# Editing a minibinder against the PTS system fructose-specific EIIABC component

The target was the bacterial PTS system fructose-specific EIIABC component.

Target sequence: MKISEILHRDAVVESLGAVTKREVLFELVEPLSRLHAELDQDRTVNILLEREKLGSTGVGEGIAIPHGKTPGLNEVIVSFGRSVQGVDFDALDGKPVHLFFLLMAPEGCAGSHLKALAKISRMLKDVPFRNRLMEARSAAELYRAIADQDDLC

Starting binder: QDDDEDVIKFLFKQVLKRAFNKGGGKKAKINEELVEELIEEIEKKGYDDEELIQMLEYLIFLFIQ

Here is the predicted structure of the unmutated complex.
Amino acid sequence: MKISEILHRDAVVESLGAVTKREVLFELVEPLSRLHAELDQDRTVNILLEREKLGSTGVGEGIAIPHGKTPGLNEVIVSFGRSVQGVDFDALDGKPVHLFFLLMAPEGCAGSHLKALAKISRMLKDVPFRNRLMEARSAAELYRAIADQDDLC
Amino acid sequence: QDDDEDVIKFLFKQVLKRAFNKGGGKKAKINEELVEELIEEIEKKGYDDEELIQMLEYLIFLFIQ
Repeated sequence: MKISEILHRDAVVESLGAVTKREVLFELVEPLSRLHAELDQDRTVNILLEREKLGSTGVGEGIAIPHGKTPGLNEVIVSFGRSVQGVDFDALDGKPVHLFFLLMAPEGCAGSHLKALAKISRMLKDVPFRNRLMEARSAAELYRAIADQDDLC
Repeated sequence: QDDDEDVIKFLFKQVLKRAFNKGGGKKAKINEELVEELIEEIEKKGYDDEELIQMLEYLIFLFIQ
């Protein structure tokens, strides 16, 4: 699984401005809805919020991997966002979230969805990678950091 | 079909058992290879039990620790 094949450069959000869970999901979905005409931004955010009700995807250590399934997609798609100040995302460790990988999957593709989730989780296991993401100075540097780590994993 | 579900649930039990056996430390750490083997079976069989898939999502998050 190559994350660089499902993460568009224009779906890297250098600086998230949101302070709430709904607002940050809205910002993360925005580039995906521009890149994928079949996605409605408000509907997609609602799908993600319904998934969050089942258990937070703020997994701890400043990381969240919000995800959901939506009709109309043919493949898994990803966006990435960084919040320097941190977002109250109801993370499992009670800490603010700074790094977001958001996944949208087609219905009926649980295997591909889980593979993407596993790959992102293995990449984020590497603390130097997390530090590189936090220290990046542009969306292009963020994308390069992700692409380089994608090649190593 | 029921046989495929039984294999997947058996593998899932093995993953959970290894994640929590012996009360902590390295042995409490998730067995990533076994989880990935289970993901391959789910994809191959087209398995779509929402409850099991959601539980597997949280096991995958343990890779990060």

The structures and binding effects described here, however plausible, were computed rather than measured.

## 1. Glu36→Asp

Binder Glu36, in helix 2, formed a salt bridge with target Arg122. The predicted effect of shortening it to Asp was to improve binding. Asp36 kept the bridge, and binder Glu32 now reached Arg122 too, so the shorter acid may have let both carboxylates share the arginine. This mutant became the template, the best design so far and the base for further edits.

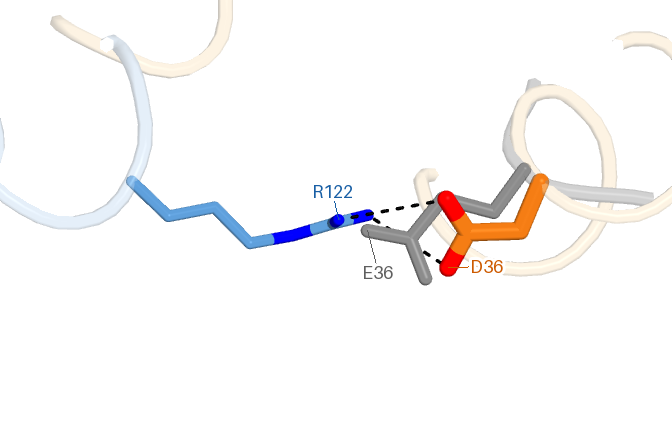
Glu36→Asp beside target Arg122, with the old side chain gray, the new one orange and the target residue blue. The close-ups each come from a single predicted structure, whose polar contacts are dashed; only those that persist from model to model count as bonds in the text.

## 2. Asp36→Trp and Glu40→Gln

These helix 2 acids paired with target Arg122 and Lys115, respectively. Given both edits, predicted binding dropped sharply. Trp36 lay against target Lys115 and Ala118, while Gln40 found no lasting partner. The new packing probably could not repay the lost salt bridges, though neither edit was tested alone.

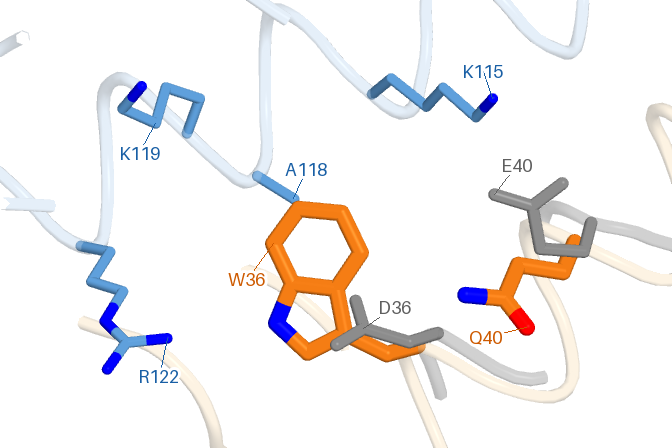
Asp36→Trp and Glu40→Gln with target Lys115, Ala118, Lys119 and Arg122.

## 3. Glu32→Ser

Binder Glu32, in helix 2, bridged to target Arg122 and Lys125. After the edit, the binder showed a loss in predicted affinity relative to the template. Ser32 hydrogen-bonded to Arg122, but a neutral hydroxyl was presumably a poor substitute for a carboxylate beside these positive charges.

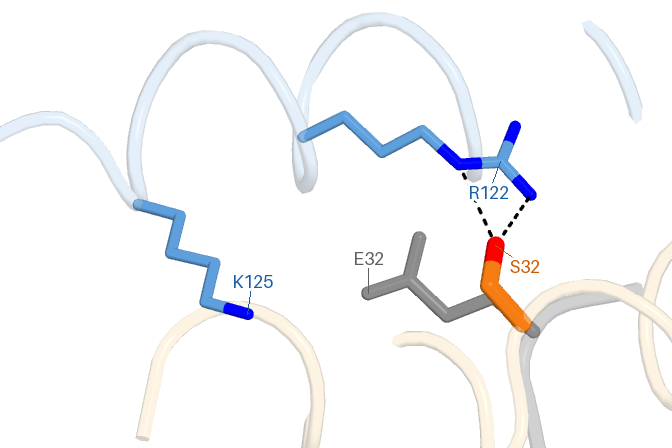
Glu32→Ser with target Arg122 and Lys125.

## 4. Phe63→Leu

Binder Phe63, in helix 3, rested on target Ala118, Ser121 and Arg122. With Leu there, the complex was predicted to form far less readily. Leu63 only grazed target Ser121 and Lys125, and binder Glu32 lost its bridge to Arg122. In this template, the ring may have both covered the target helix and steadied the arginine.

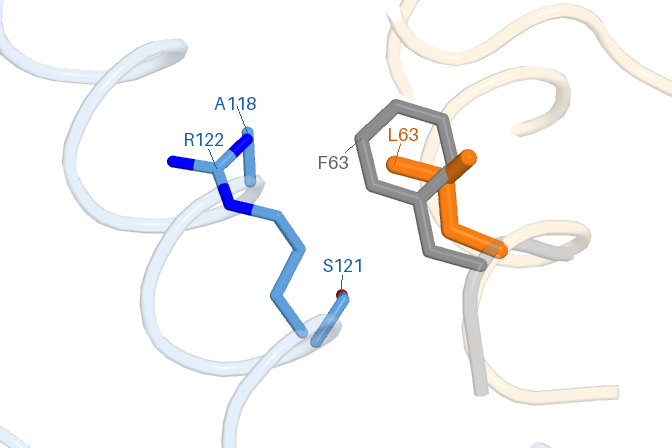
Phe63→Leu with target Ala118, Ser121 and Arg122.

## 5. Asp36→Gln

This edit put a neutral amide in place of the binder aspartate paired with target Arg122. By the model's reckoning, the mutant was a much weaker binder than the template. It could not be placed reliably on the target, so its contacts were unknown, but the missing charge was a likely cause.

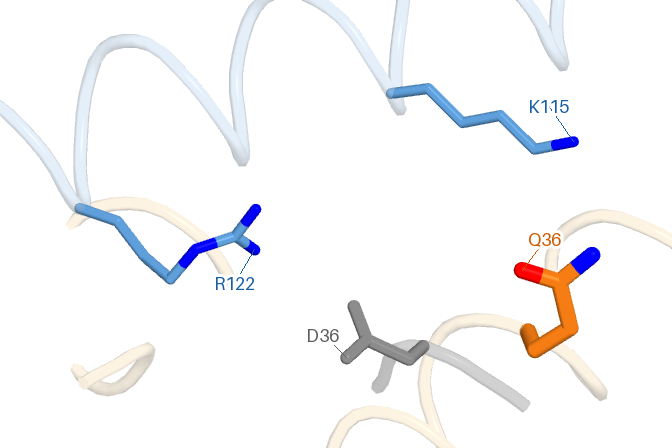
Asp36→Gln with target Lys115 and Arg122.

## 6. Asp36→Gly and Ile39→Gln

In binder helix 2, Asp36 bridged to target Arg122, and Ile39 sat against target Leu114 and Lys115. With this pair of edits, computed binding went far down. No dependable binding geometry emerged. Lost charge, lost hydrophobic packing and glycine's tendency to loosen helices could each have contributed.

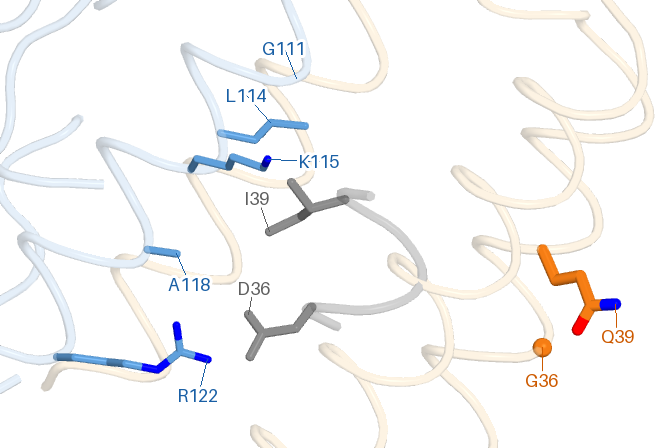
Asp36→Gly and Ile39→Gln, overlaid on the template's pose, with target Gly111, Leu114, Lys115, Ala118 and Arg122.

## 7. Asp36→Ser

Here binder Asp36, the partner of target Arg122, gave way to a small polar residue. The modelled effect was to reduce binding greatly, and the binder's placement was again uncertain. Since Ser and Gln both fared badly while Glu and Asp both made the bridge, charge appeared to matter more than size.

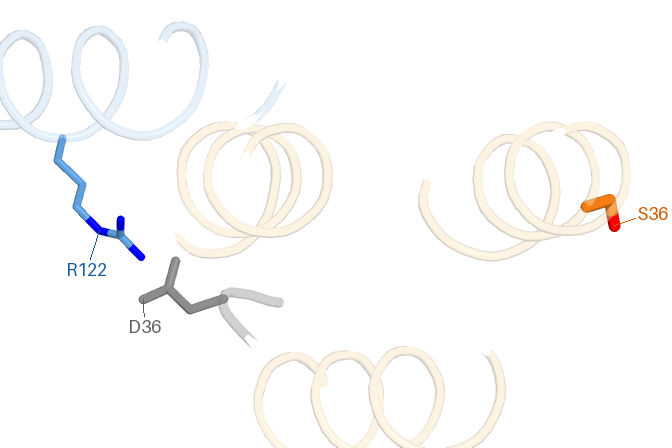
Asp36→Ser, overlaid on the template's pose, with target Arg122.

## 8. Phe63→Gly

This edit removed the binder ring that covered target Ala118, Ser121 and Arg122. Predicted binding fell steeply. The complex had no well-defined arrangement; glycine plausibly left that surface bare and frayed the end of helix 3.

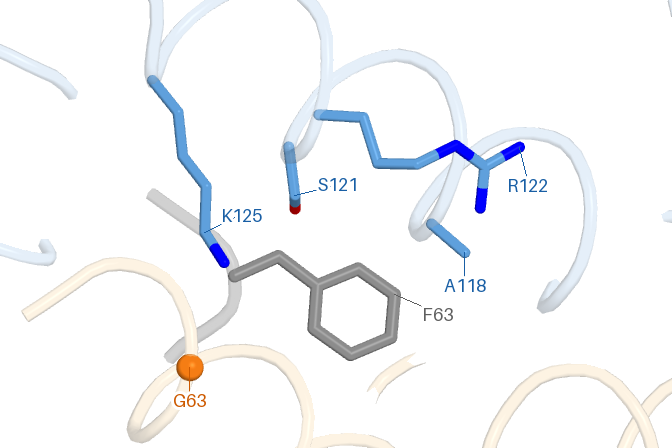
Phe63→Gly with target Ala118, Ser121, Arg122 and Lys125.

## 9. Asp48→Glu and Ile64→Val

Binder Asp48, in the loop before helix 3, only brushed target Lys69, Gly108 and Ala110. Binder Ile64, late in that helix, contacted target Ile63, Ser121 and Leu124, with a backbone hydrogen bond to Arg130. After both edits, the binder showed a gain in predicted affinity over the template.

Glu48 settled against target Gly108 and Ala110 and hydrogen-bonded to the backbone of Cys109 and Ala110, whereas Val64 retained only Ser121. Binder Gln54 and Phe61 also picked up target Leu54 and Thr57, respectively. Glutamate's longer reach offered a plausible explanation, but the edits were not separated. Both were carried forward.

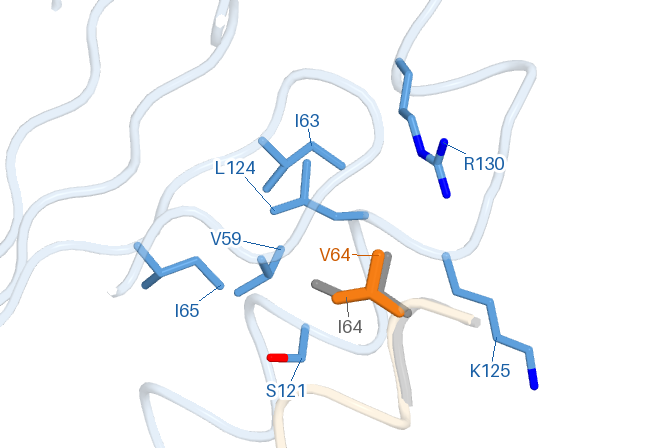
Ile64→Val with target residues including Ile63, Ser121, Leu124 and Arg130.

## 10. Lys9→Leu, Lys29→Pro and Phe61→Met

Binder Lys9, in helix 1, and Lys29, in a loop, had no persistent contact with the target. Binder Phe61, in helix 3, nestled among target Thr57, Val59, Ile65 and Leu117. Upon these edits, the complex was predicted to form about as readily as before.

Met61 kept those partners and added target His67, suggesting that a flexible hydrophobic chain could stand in for the ring. Elsewhere contacts came and went, with binder Tyr58 losing its hydrogen bond to target Arg51. The template was retained.

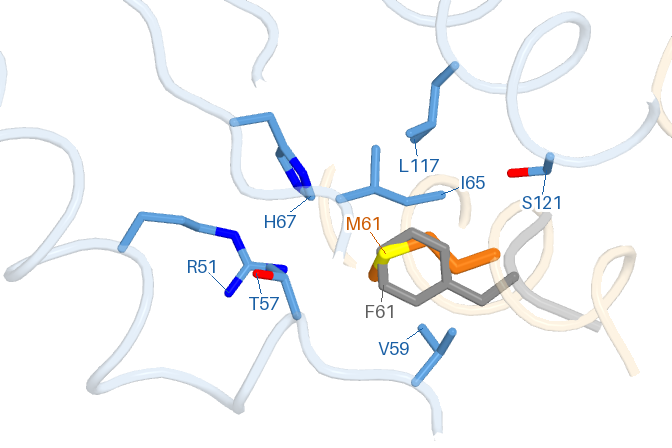
Phe61→Met with target residues including Thr57, Val59, Ile65, His67 and Leu117.

## 11. Asp3→Ala, Lys45→Ala and Phe61→Met

Binder Phe61 was again replaced in its patch around target Val59, Ile65 and Leu117, now together with Asp3 in helix 1 and Lys45 in helix 2, neither steadily engaged with the target. The model rated this mutant a stronger binder than the template.

Met61 made the same contacts as in mutant 10, the alanines made no lasting ones, and binder Tyr58 let go of target Arg51 and Gly55. The contacts thus did not explain the gain, though alanine's preference for helices may have helped. All three edits entered the template.

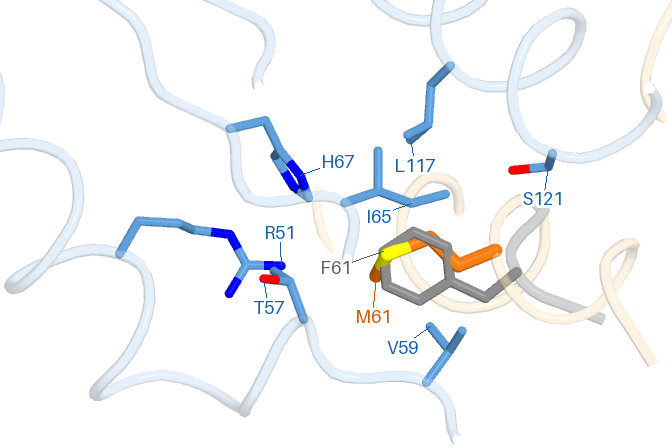
Phe61→Met among target Arg51, Thr57, Val59, Ile65, His67, Leu117 and Ser121.

## 12. Gly23→Ala, Tyr47→Ile and Leu52→Val

Binder Tyr47, in a loop, lightly touched target Ala110, while binder Gly23, in another loop, and Leu52, in helix 3, had no regular target partner. For this trio, expected binding went down a long way. Ile47 still skimmed Ala110 and the other two stayed unengaged, but binder Ile53 lost its packing against target Leu114. The edits may have disturbed the binder's own fold.

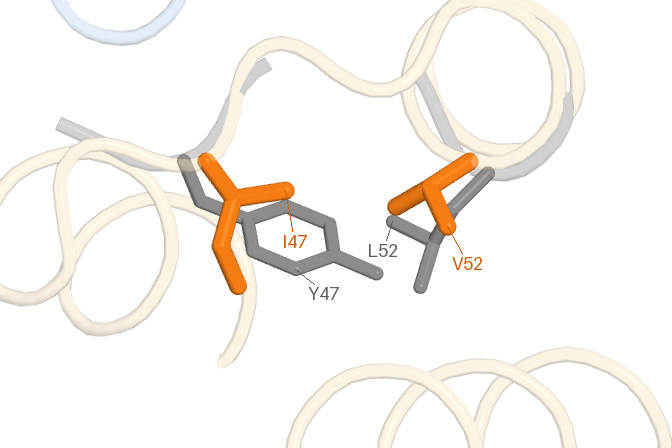
Tyr47→Ile and Leu52→Val, with no target residue near enough to draw.

## 13. Lys26→Gly

Binder Lys26 sat in a loop with no sustained hold on the target. The predicted effect of glycine there was to weaken binding severely. Gly26 had no hold either, and binder Tyr58 even gained contacts with target Gly55 and Ser56. The interface did not account for the loss; a floppier loop was one possibility.

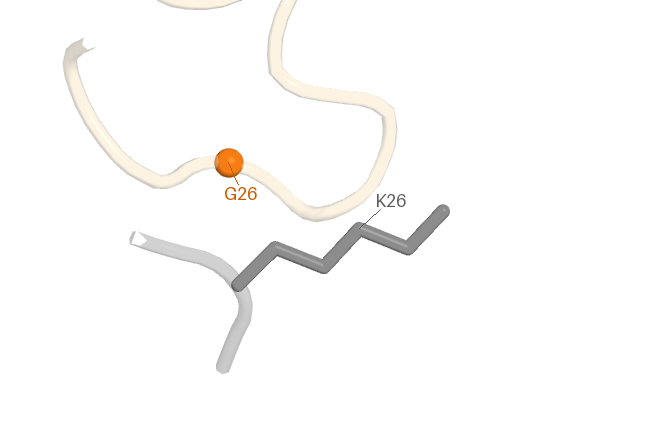
Lys26→Gly, with the template overlaid on the mutant's pose and no target residue near enough to draw.

## 14. Lys13→Arg and Glu32→Pro

Binder Lys13, in helix 1, lacked a stable target partner, whereas Glu32 paired with target Arg122 and Lys125. Given these edits, modelled binding dropped. Neither new residue engaged the target, and binder Phe63 slipped off target Ala118 and Arg122. As in mutant 3, losing the acid was a likely cause, although the edit at position 13 could not be excluded.

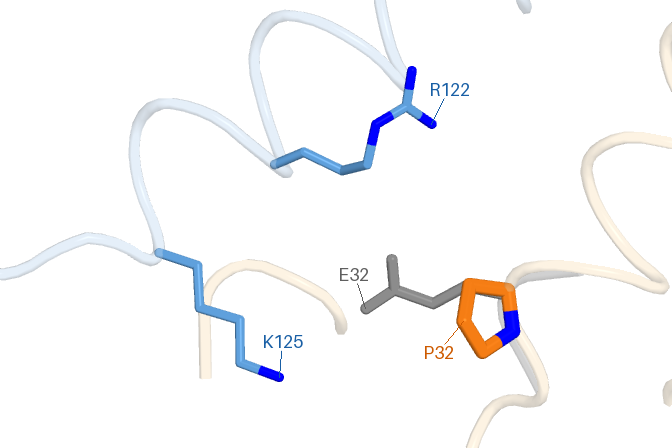
Glu32→Pro with target Arg122 and Lys125.

## 15. Phe63→Leu

The edit of mutant 4 recurred on the newer template, where binder Phe63 still lay on target Ala118, Ser121 and Arg122. The mutant showed rough parity with the template in predicted affinity and was not kept.

Leu63 made only glancing contact with target Ser121, Arg122 and Lys125, but this time binder Glu32 kept its bridges and binder Val64 gained target Ile63. Those differences may explain why the same edit was costly in one background and tolerated in another.

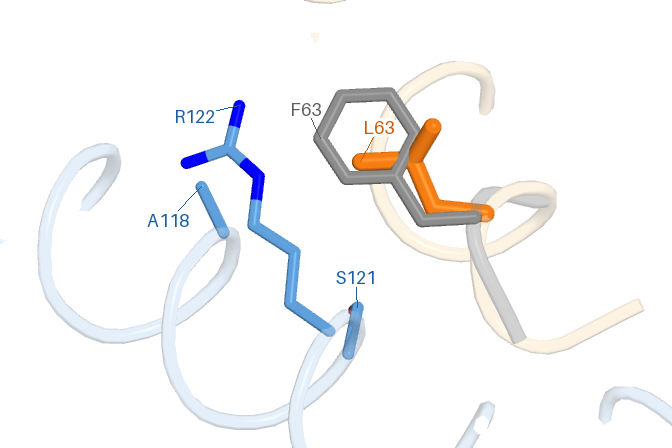
Phe63→Leu beside target Ala118, Ser121 and Arg122.

## 16. Ile53→Val

Binder Ile53, in helix 3, pressed against target Ala110 and Leu114. Upon the edit, the complex was predicted to form less readily. Val53 scarcely reached Leu114, suggesting that isoleucine's extra carbon was needed to fill the gap.

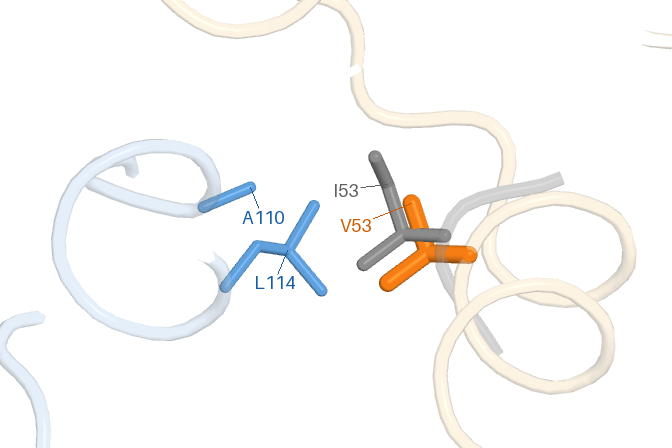
Ile53→Val with target Ala110 and Leu114.

## The best design and what the target wanted

Mutant 11 was the best overall, predicted to bind far better than the starting binder. It carried Asp3→Ala, Glu36→Asp, Lys45→Ala, Asp48→Glu, Phe61→Met and Ile64→Val.

Final binder: QDADEDVIKFLFKQVLKRAFNKGGGKKAKINEELVDELIEEIEKAGYEDEELIQMLEYLIMLFVQ

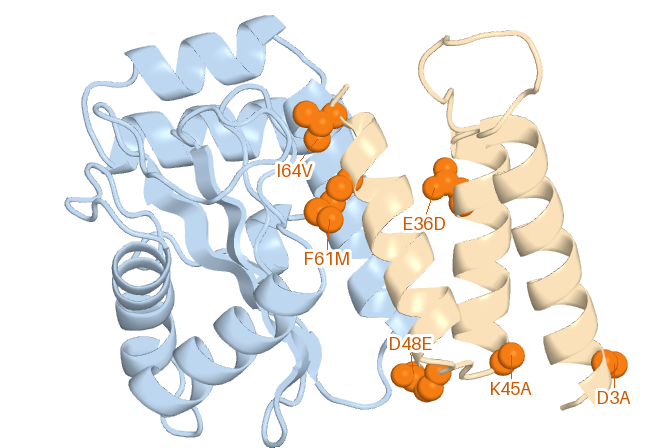
The final complex, with the target pale blue, the binder pale orange and side chains that differ from the start as orange spheres.

The predictions favored acids along binder helix 2 facing the target's basic residues: Glu32 and Asp36 for target Arg122, Glu32 also for Lys125, and Glu40 and Glu43 for Lys115. Beside them, hydrophobic binder residues Ile39, Ile42, Ile53, Leu56 and Ile60 surrounded target Leu114.

On binder helix 3, Met or Phe at position 61 suited the patch of target Val59, Ile65 and Leu117, and Phe was the most dependable choice at 63. Binder Glu57, never edited, made polar contacts with target Arg51, His67 and His113, while binder Glu48 reached the target backbone at Cys109 and Ala110.

The predictions argued against removing the charge at binder positions 32 or 36, shortening Ile53, or placing glycine at 26 or 63. They also warned against assuming that a residue without target contacts was free to change.